Designing a nanobody against a GNAT family acetyltransferase

A tryptophan near the C-terminus of the target was the most distinctive residue of this site, a large aromatic side chain in a neighborhood rich in arginine and lysine. The target was an acetyltransferase (GNAT) family protein from Rhodobacterales, possibly just one domain of it, and the binder was a nanobody of 124 residues. All the structures and binding outcomes described here came from computation, and none was measured.

Target sequence: MTVLTHIPVTPRGYEQAFFTSATLPVLTTERLSVRAPNLDDFEVYASIACSERGKHLGGPKTRAEAWADYAQMCATWVLRGHGIWTVTSDSVPIGFVRIGTEPGDEAHELGFMFTEAGEGHGYAHEASQAALLHARDTLHLPELVSYIHASNTRAIALAERLGAKHRGTLNGNRTYRYWGPRG

Starting nanobody: QVQLQESGGGLVQAGESLRLSCAASGGTSSLGRMGWFRQAPGKEREFVASIDLNNGKPYAMDFVKGRFTISRDNSKNTLYLQMNSLKPEDTAVYYCAADRSLDILTDPNEYDYWGQGTQVTVSS

Here is the predicted structure of the unmutated complex.
Amino acid sequence: MTVLTHIPVTPRGYEQAFFTSATLPVLTTERLSVRAPNLDDFEVYASIACSERGKHLGGPKTRAEAWADYAQMCATWVLRGHGIWTVTSDSVPIGFVRIGTEPGDEAHELGFMFTEAGEGHGYAHEASQAALLHARDTLHLPELVSYIHASNTRAIALAERLGAKHRGTLNGNRTYRYWGPRG
Amino acid sequence: QVQLQESGGGLVQAGESLRLSCAASGGTSSLGRMGWFRQAPGKEREFVASIDLNNGKPYAMDFVKGRFTISRDNSKNTLYLQMNSLKPEDTAVYYCAADRSLDILTDPNEYDYWGQGTQVTVSS
Repeated sequence: MTVLTHIPVTPRGYEQAFFTSATLPVLTTERLSVRAPNLDDFEVYASIACSERGKHLGGPKTRAEAWADYAQMCATWVLRGHGIWTVTSDSVPIGFVRIGTEPGDEAHELGFMFTEAGEGHGYAHEASQAALLHARDTLHLPELVSYIHASNTRAIALAERLGAKHRGTLNGNRTYRYWGPRG
Repeated sequence: QVQLQESGGGLVQAGESLRLSCAASGGTSSLGRMGWFRQAPGKEREFVASIDLNNGKPYAMDFVKGRFTISRDNSKNTLYLQMNSLKPEDTAVYYCAADRSLDILTDPNEYDYWGQGTQVTVSS
């Protein structure tokens, strides 16, 4: 079975993509690299978003829907100065962390999604902590939250371990706030 | 499990100084904030000051600004409260508290970790 999602990036296209990606922040933790997304990482993203693991991310999504979401989150690096990162362990992609917004949100959101292989090692906490500190200390975001459905107990537990406090409900999801506007 | 131990309390005369210490141990890498609360007899525990453990930025209540300085030892997970120009109304049990949140939290119910307290008594 051959799974081909995109034609190869051209040599000139690769050069441009390389220079653009090199301007994006890279977060280094004890065990992980939190790096700019690339085209090949979409296969890892789709493996999560299109499966049962993606049910709390609005899924399981079709491949076309997953591509639209992934492309949008990559594009916000250009449009907003933040977006999705690929999380790697020993150069192997194991998940994603994201700083972004959706229409209707009242604050910037920290998002996280990991493959099954990336679970059980504390990687989600480690990578998400790095992204959270970047949002506060480099981007100076005045507020950061995660919007989490009450049934998503794993995401709630992670947000709580990252220090979030439950601050009400927005559009059927709980708001877990890492910090908010205050002098 | 995070544990906090205060020290440095005691009896002093008004106008004198004390320095409180709080040593944090046991899984402190996930902490985002440490701070001081105080509780006078018959009163609620009240927020005094806190410090962000990542960027070192302090936050203190107006009633102690200029007199109390919060600081930390980056290498030892130790928090300090330097209390100068002490007044009898500063008499209280002083508690160290910590939490994983990066938010400025002034409500004691929102801090997960607490020390045993150290008595500060300021006499006339």

Residues are numbered sequentially along each chain, without an antibody numbering scheme. The target's tryptophan, W179, lay on a strand, as did K165 and R167. Helices supplied Q129, L132, L133, R136 and R161, and loops supplied G163 and R182.

The starting nanobody met this surface mainly with CDR3, where L102 rested against the target's L133, R136 and W179. The binder's acidic residues formed salt bridges with the target's basic ones: D99 with K165, D103 with R177, E110 with R167 and, from CDR2, D52 with R136. Each variant was compared with its parent, the best design up to that point. Substitutions always refer to the binder.

1. Y59G with D99L gave a far poorer predicted binder, and the parent was kept. Y59 in CDR2 had made no steady contact with the target, whereas D99 in CDR3 had paired with the target's K165. The variant could not be placed on the target with confidence. Leucine cannot form that salt bridge, and glycine may have loosened CDR2, so either substitution could have been responsible.

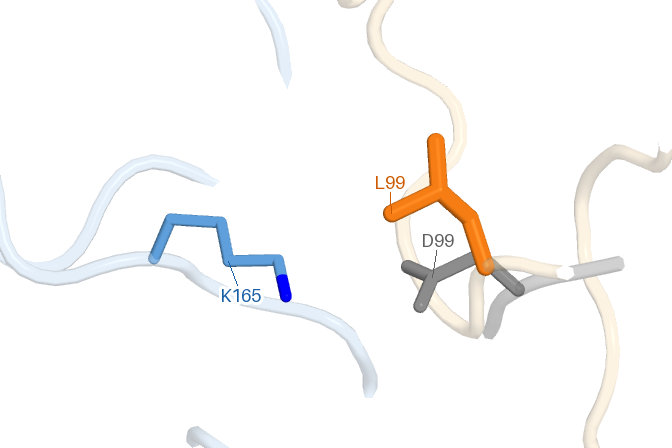
D99L beside the target's K165, with the old side chain in gray, the new one in orange and the target in blue. Throughout, dashed lines are the polar contacts of just the one model drawn; the text counts only contacts that most of the models share.

2. S101Y and L105Y, both in CDR3, also made a much poorer predicted binder. S101 had sat against the target's G163 and hydrogen-bonded to its backbone, while L105 had only grazed K165 and R167. No reliable complex emerged. A tyrosine may be too large for a position so near the target's main chain, but its effect was not separated from that of the other ring.

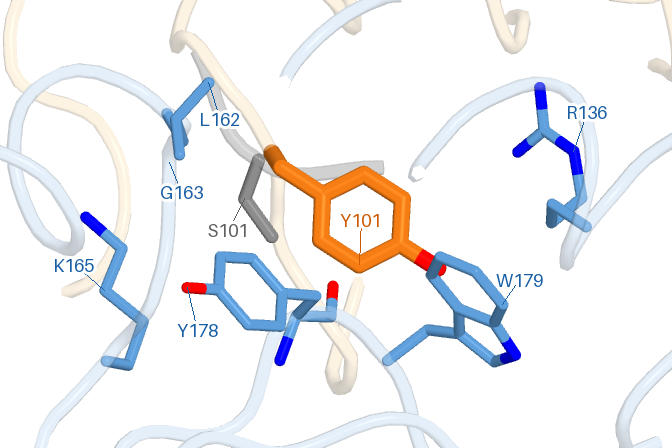
S101Y laid onto the parent's pose, near the target's L162, G163, K165, Y178 and W179.

3. The variant carrying D52W and R100W was a far poorer predicted binder. In the parent, D52 had formed the salt bridge to the target's R136, and R100 in CDR3 had lain against R161. The binding mode was now uncertain. Losing a charge pair and having to accommodate two bulky rings were both plausible causes.

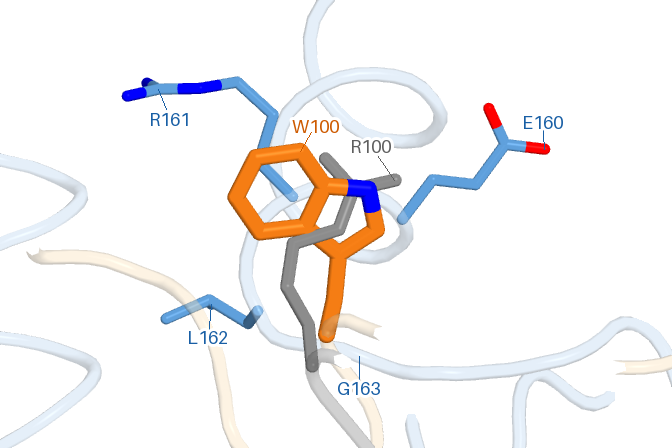
R100W with the target's E160, R161, L162 and G163.

4. Combining L102F with L105E produced a much poorer predicted binder, again with no dependable pose. L102 had occupied the patch formed by the target's L133, R136 and W179, where phenylalanine would keep the hydrophobic character but demand more room. Glutamate at 105 might seem suited to the nearby K165 and R167, yet any attraction it offered did not rescue the pair.

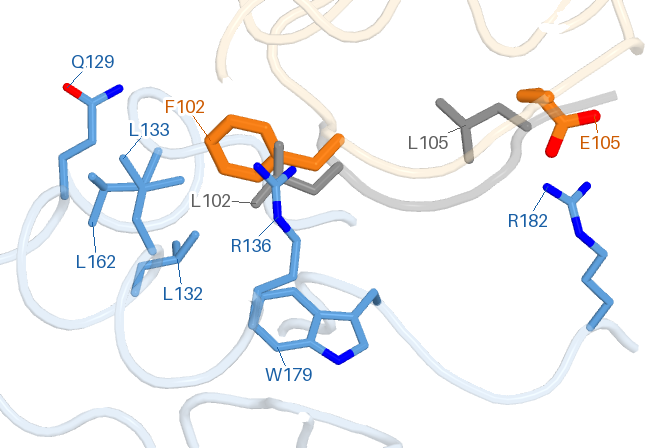
L102F and L105E, with target residues including L132, L133, R136, W179 and R182.

5. S101D together with D103E was likewise a far poorer predicted binder. S101 had bonded to the backbone of the target's G163. D103 had paired with R177, touched W179 and made a main-chain hydrogen bond with Y178. The new contacts could not be established. Aspartate cannot donate a hydrogen bond as serine can, and the longer glutamate might have disturbed a closely fitted loop. Extra negative charge was evidently not enough, even on a basic surface.

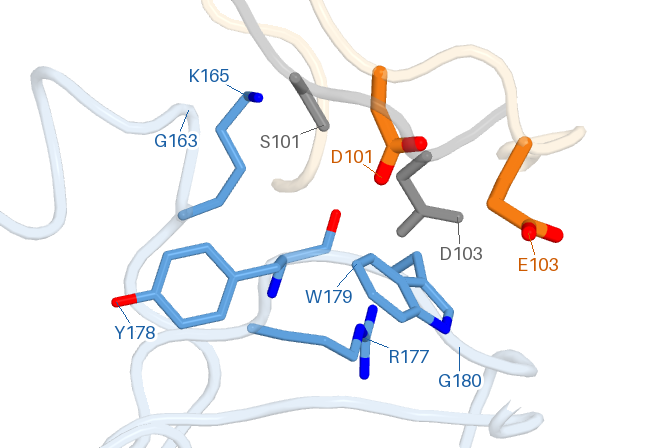
S101D and D103E near the target's G163, K165, R177, Y178 and W179.

6. With R100K and I104L, the variant was about as good a predicted binder as the parent, which stayed in place. R100 had packed against the target's R161, whereas K100 only brushed the stretch from E160 to G163. L104 leaned on R182 just as isoleucine had, and the binder's D103 gained contact with Y178. These substitutions preserved charge and hydrophobicity, respectively, which probably explains why they were tolerated.

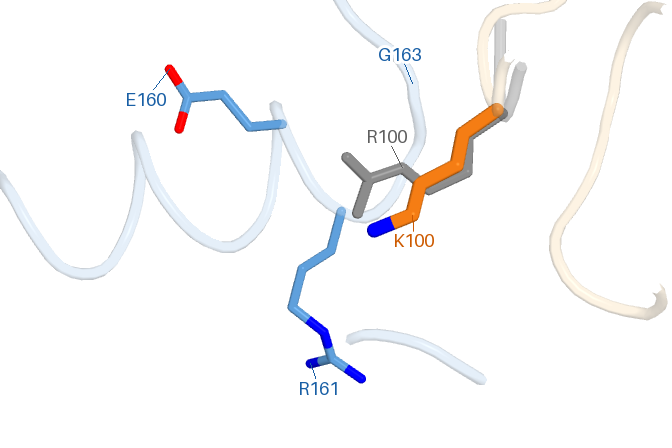
R100K beside the target's E160, R161 and G163.

7. A far poorer predicted binder resulted from D52S and L105Y. Serine removed the charge that had paired with the target's R136, and tyrosine replaced a leucine lightly touching K165 and R167. No convincing pose was found. Both positions had appeared in earlier unfavorable pairs, so suspicion fell on each without settling on either.

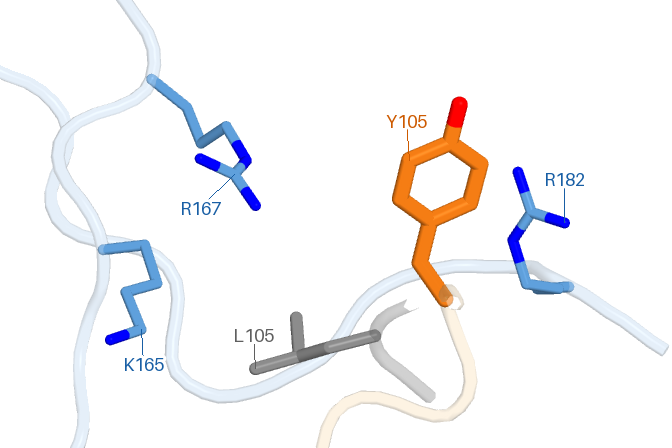
L105Y laid onto the parent's pose, near the target's K165, R167 and R182.

8. S101T alone made a better predicted binder and became the new parent. Threonine kept the hydroxyl group and its hydrogen bond to the backbone of the target's G163, although the packing that serine had made there was no longer seen. The contacts did not explain the gain. One possibility is that the branched side chain steadied CDR3 while staying small and neutral, unlike the tyrosine and aspartate tried earlier.

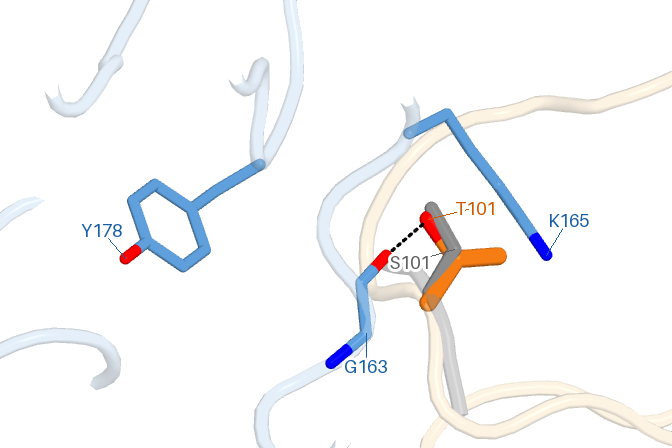
S101T with the target's G163, K165 and Y178.

9. Adding S30D and N54Y yielded a better predicted binder, and both were carried forward. S30 in CDR1 had had no lasting contact, but D30 formed a salt bridge with the target's R161. In CDR2, N54 had touched only L133, whereas Y54 lay against both L133 and Q129 and hydrogen-bonded to the latter. Tyrosine plausibly suited this helix because it offers a nonpolar ring with a polar tip. Elsewhere, the binder's L105 settled against K165, while T101 lost its bond to G163 and L102 its packing on R136. Either substitution, or both, could have supplied the gain.

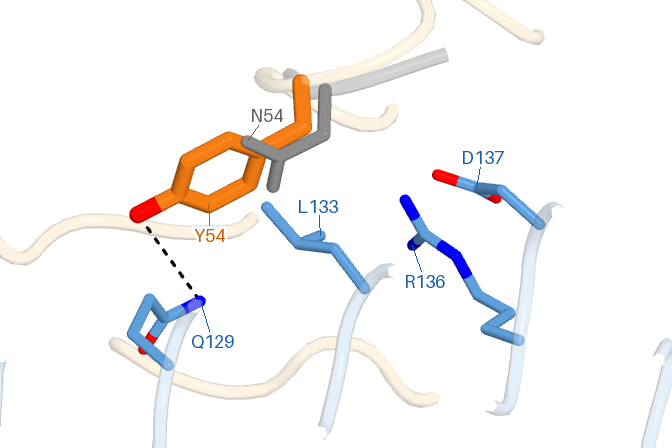
N54Y against the target's Q129, L133, R136 and D137.

10. R100N with E110D was a better predicted binder and replaced the parent. N100 still packed against the target's R161 and added a hydrogen bond to its backbone. A neutral amide may also have eased repulsion at a spot where arginine and lysine had both brought positive charge. D110, though shorter than glutamate, kept the salt bridge to R167 and the backbone hydrogen bond to K165. The binder's D30 gained packing on R161 and L102 gained a backbone hydrogen bond to R136, while D103 lost its salt bridge with R177. The contacts pointed toward position 100, but neither substitution was tested alone.

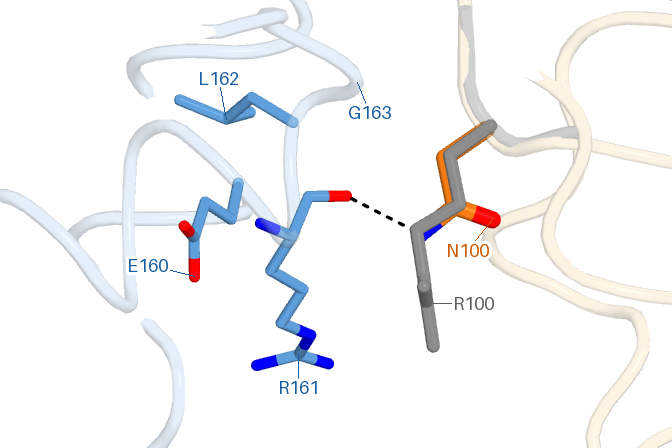
R100N beside the target's E160, R161, L162 and G163.

11. D52T by itself gave a far poorer predicted binder. The salt bridge to the target's R136 vanished, and threonine made no steady contact in its place. The binder's Y54 shifted from Q129 toward D137 and L102 lost touch with L133, although T101 regained its bond to G163. This variant isolated position 52 and suggested that its charge mattered, in keeping with the tryptophan and serine variants. The aspartate may also have offset the binder's own R33, which lay close to R136 in the parent.

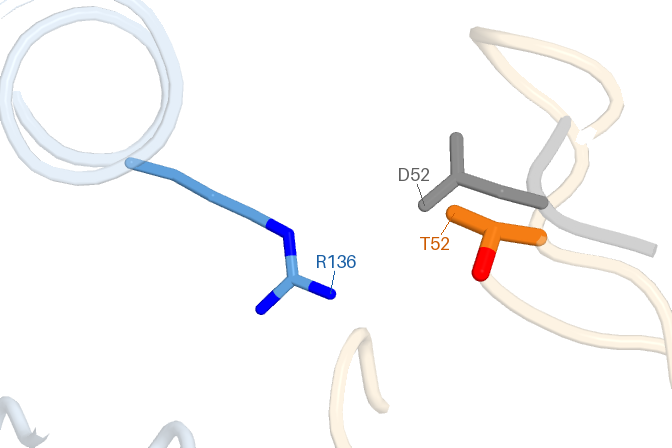
D52T opposite the target's R136.

12. The pair D30S and D52I was a much poorer predicted binder. It removed the acidic partners of the target's R161 and R136, and the nanobody no longer took up a well-defined position. Since serine at 30 had been compatible with a defined complex in earlier designs, the loss of D52 was the likelier main cause.

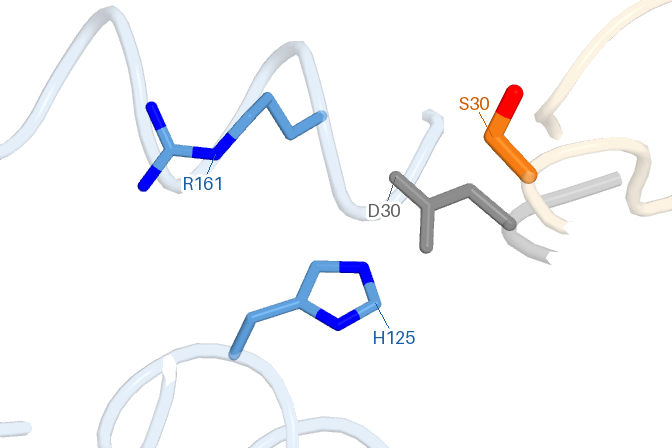
D30S near the target's H125 and R161.

13. Y54L and L102V made a poorer predicted binder, though the decline was not as steep. L54 still touched the target's L133 but lacked tyrosine's contact with Q129. V102 kept L132, W179 and the backbone hydrogen bond to R136, but lost leucine's packing against L133 and R136. The binder's R33 was no longer near R136, yet that did not make up the difference. Both replacements were smaller and probably covered the helix less fully.

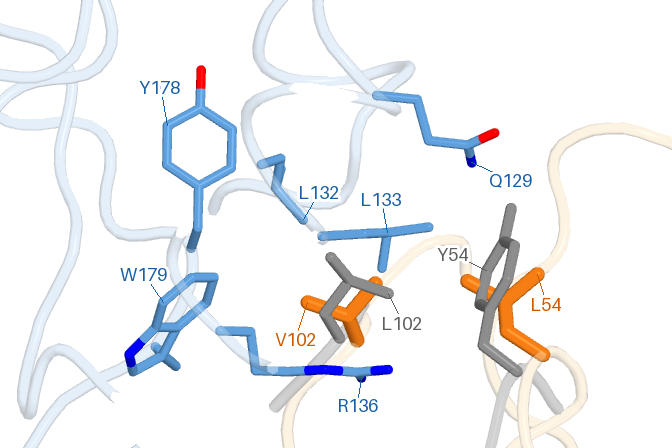
Y54L and L102V with target residues including Q129, L132, L133, R136 and W179.

14. Introducing I104T and D110P left a far poorer predicted binder. I104 had rested on the target's R182 and bonded to it through the backbone, and T104 did neither. P110 only skimmed K165, losing the backbone hydrogen bond there and the salt bridge to R167. Proline has neither a charge nor a backbone NH, which could account for those losses. The binder's L105 also left K165, and a new salt bridge from D112 to that lysine did not compensate. The share of each substitution remained unknown.

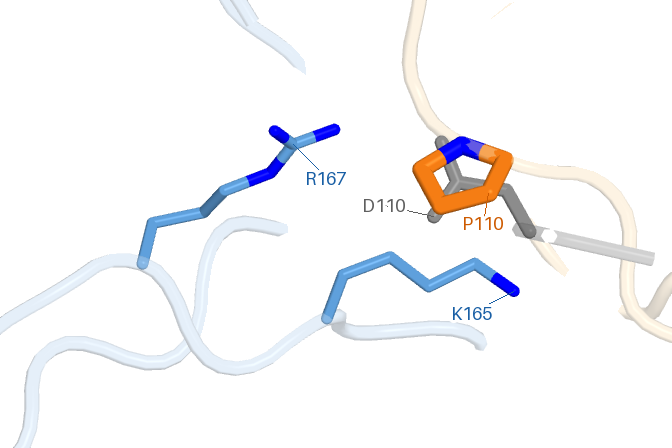
D110P beside the target's K165 and R167.

15. The single substitution L105G produced a far poorer predicted binder. Leucine had packed against the target's K165, presumably along the nonpolar part of its side chain, while glycine made no persistent contact. The binder's D112 paired with K165 and T101 bonded to G163, but these gains were insufficient. Glycine may have both removed packing and made CDR3 too flexible. The tyrosine and glutamate variants were also consistent with a preference for leucine here.

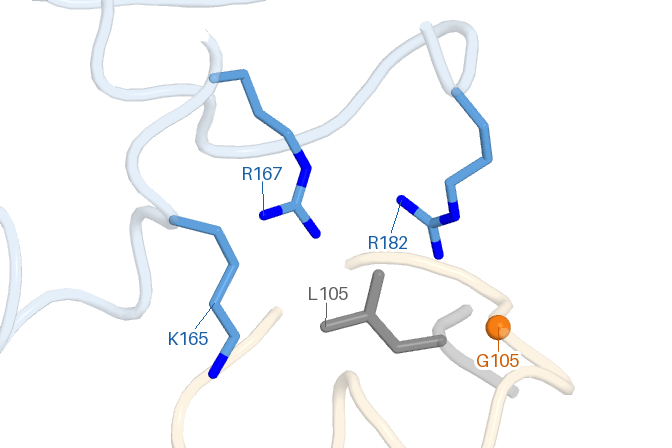
L105G near the target's K165, R167 and R182.

The best design overall was variant 10, which carried S30D, N54Y, R100N, S101T and E110D. It was a far better predicted binder than the starting nanobody, and its interface was modelled with confidence.

Final nanobody: QVQLQESGGGLVQAGESLRLSCAASGGTSDLGRMGWFRQAPGKEREFVASIDLYNGKPYAMDFVKGRFTISRDNSKNTLYLQMNSLKPEDTAVYYCAADNTLDILTDPNDYDYWGQGTQVTVSS

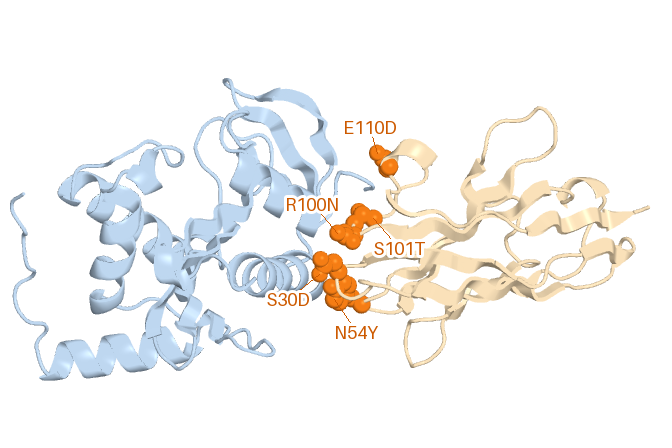
The whole final complex, with the target in pale blue, the binder in pale orange and the side chains that differ from the start as orange spheres.

For this target, the predictions favored acidic side chains placed opposite particular basic ones. The clearest case was the binder's D52 facing the target's R136. The binder's D30, D99 and D110 faced R161, K165 and R167, respectively, although their evidence came from paired substitutions.

The predictions also favored well-fitted nonpolar contacts: leucine at binder position 102 against the target's L132, L133 and W179, leucine at 105 against K165, isoleucine or leucine at 104 against R182, and tyrosine at 54 across Q129 and L133. Near the target's backbone from R161 to G163, they favored small, neutral polar residues, with asparagine at 100 and threonine at 101.

The changes to avoid, by these predictions, were above all removing the charge at 52 and stripping the side chain from 105. Paired substitutions also cautioned against large aromatic rings at 100, 101, 102 or 105, smaller residues at 54 and 102, proline at 110, and acids added simply because the site was basic.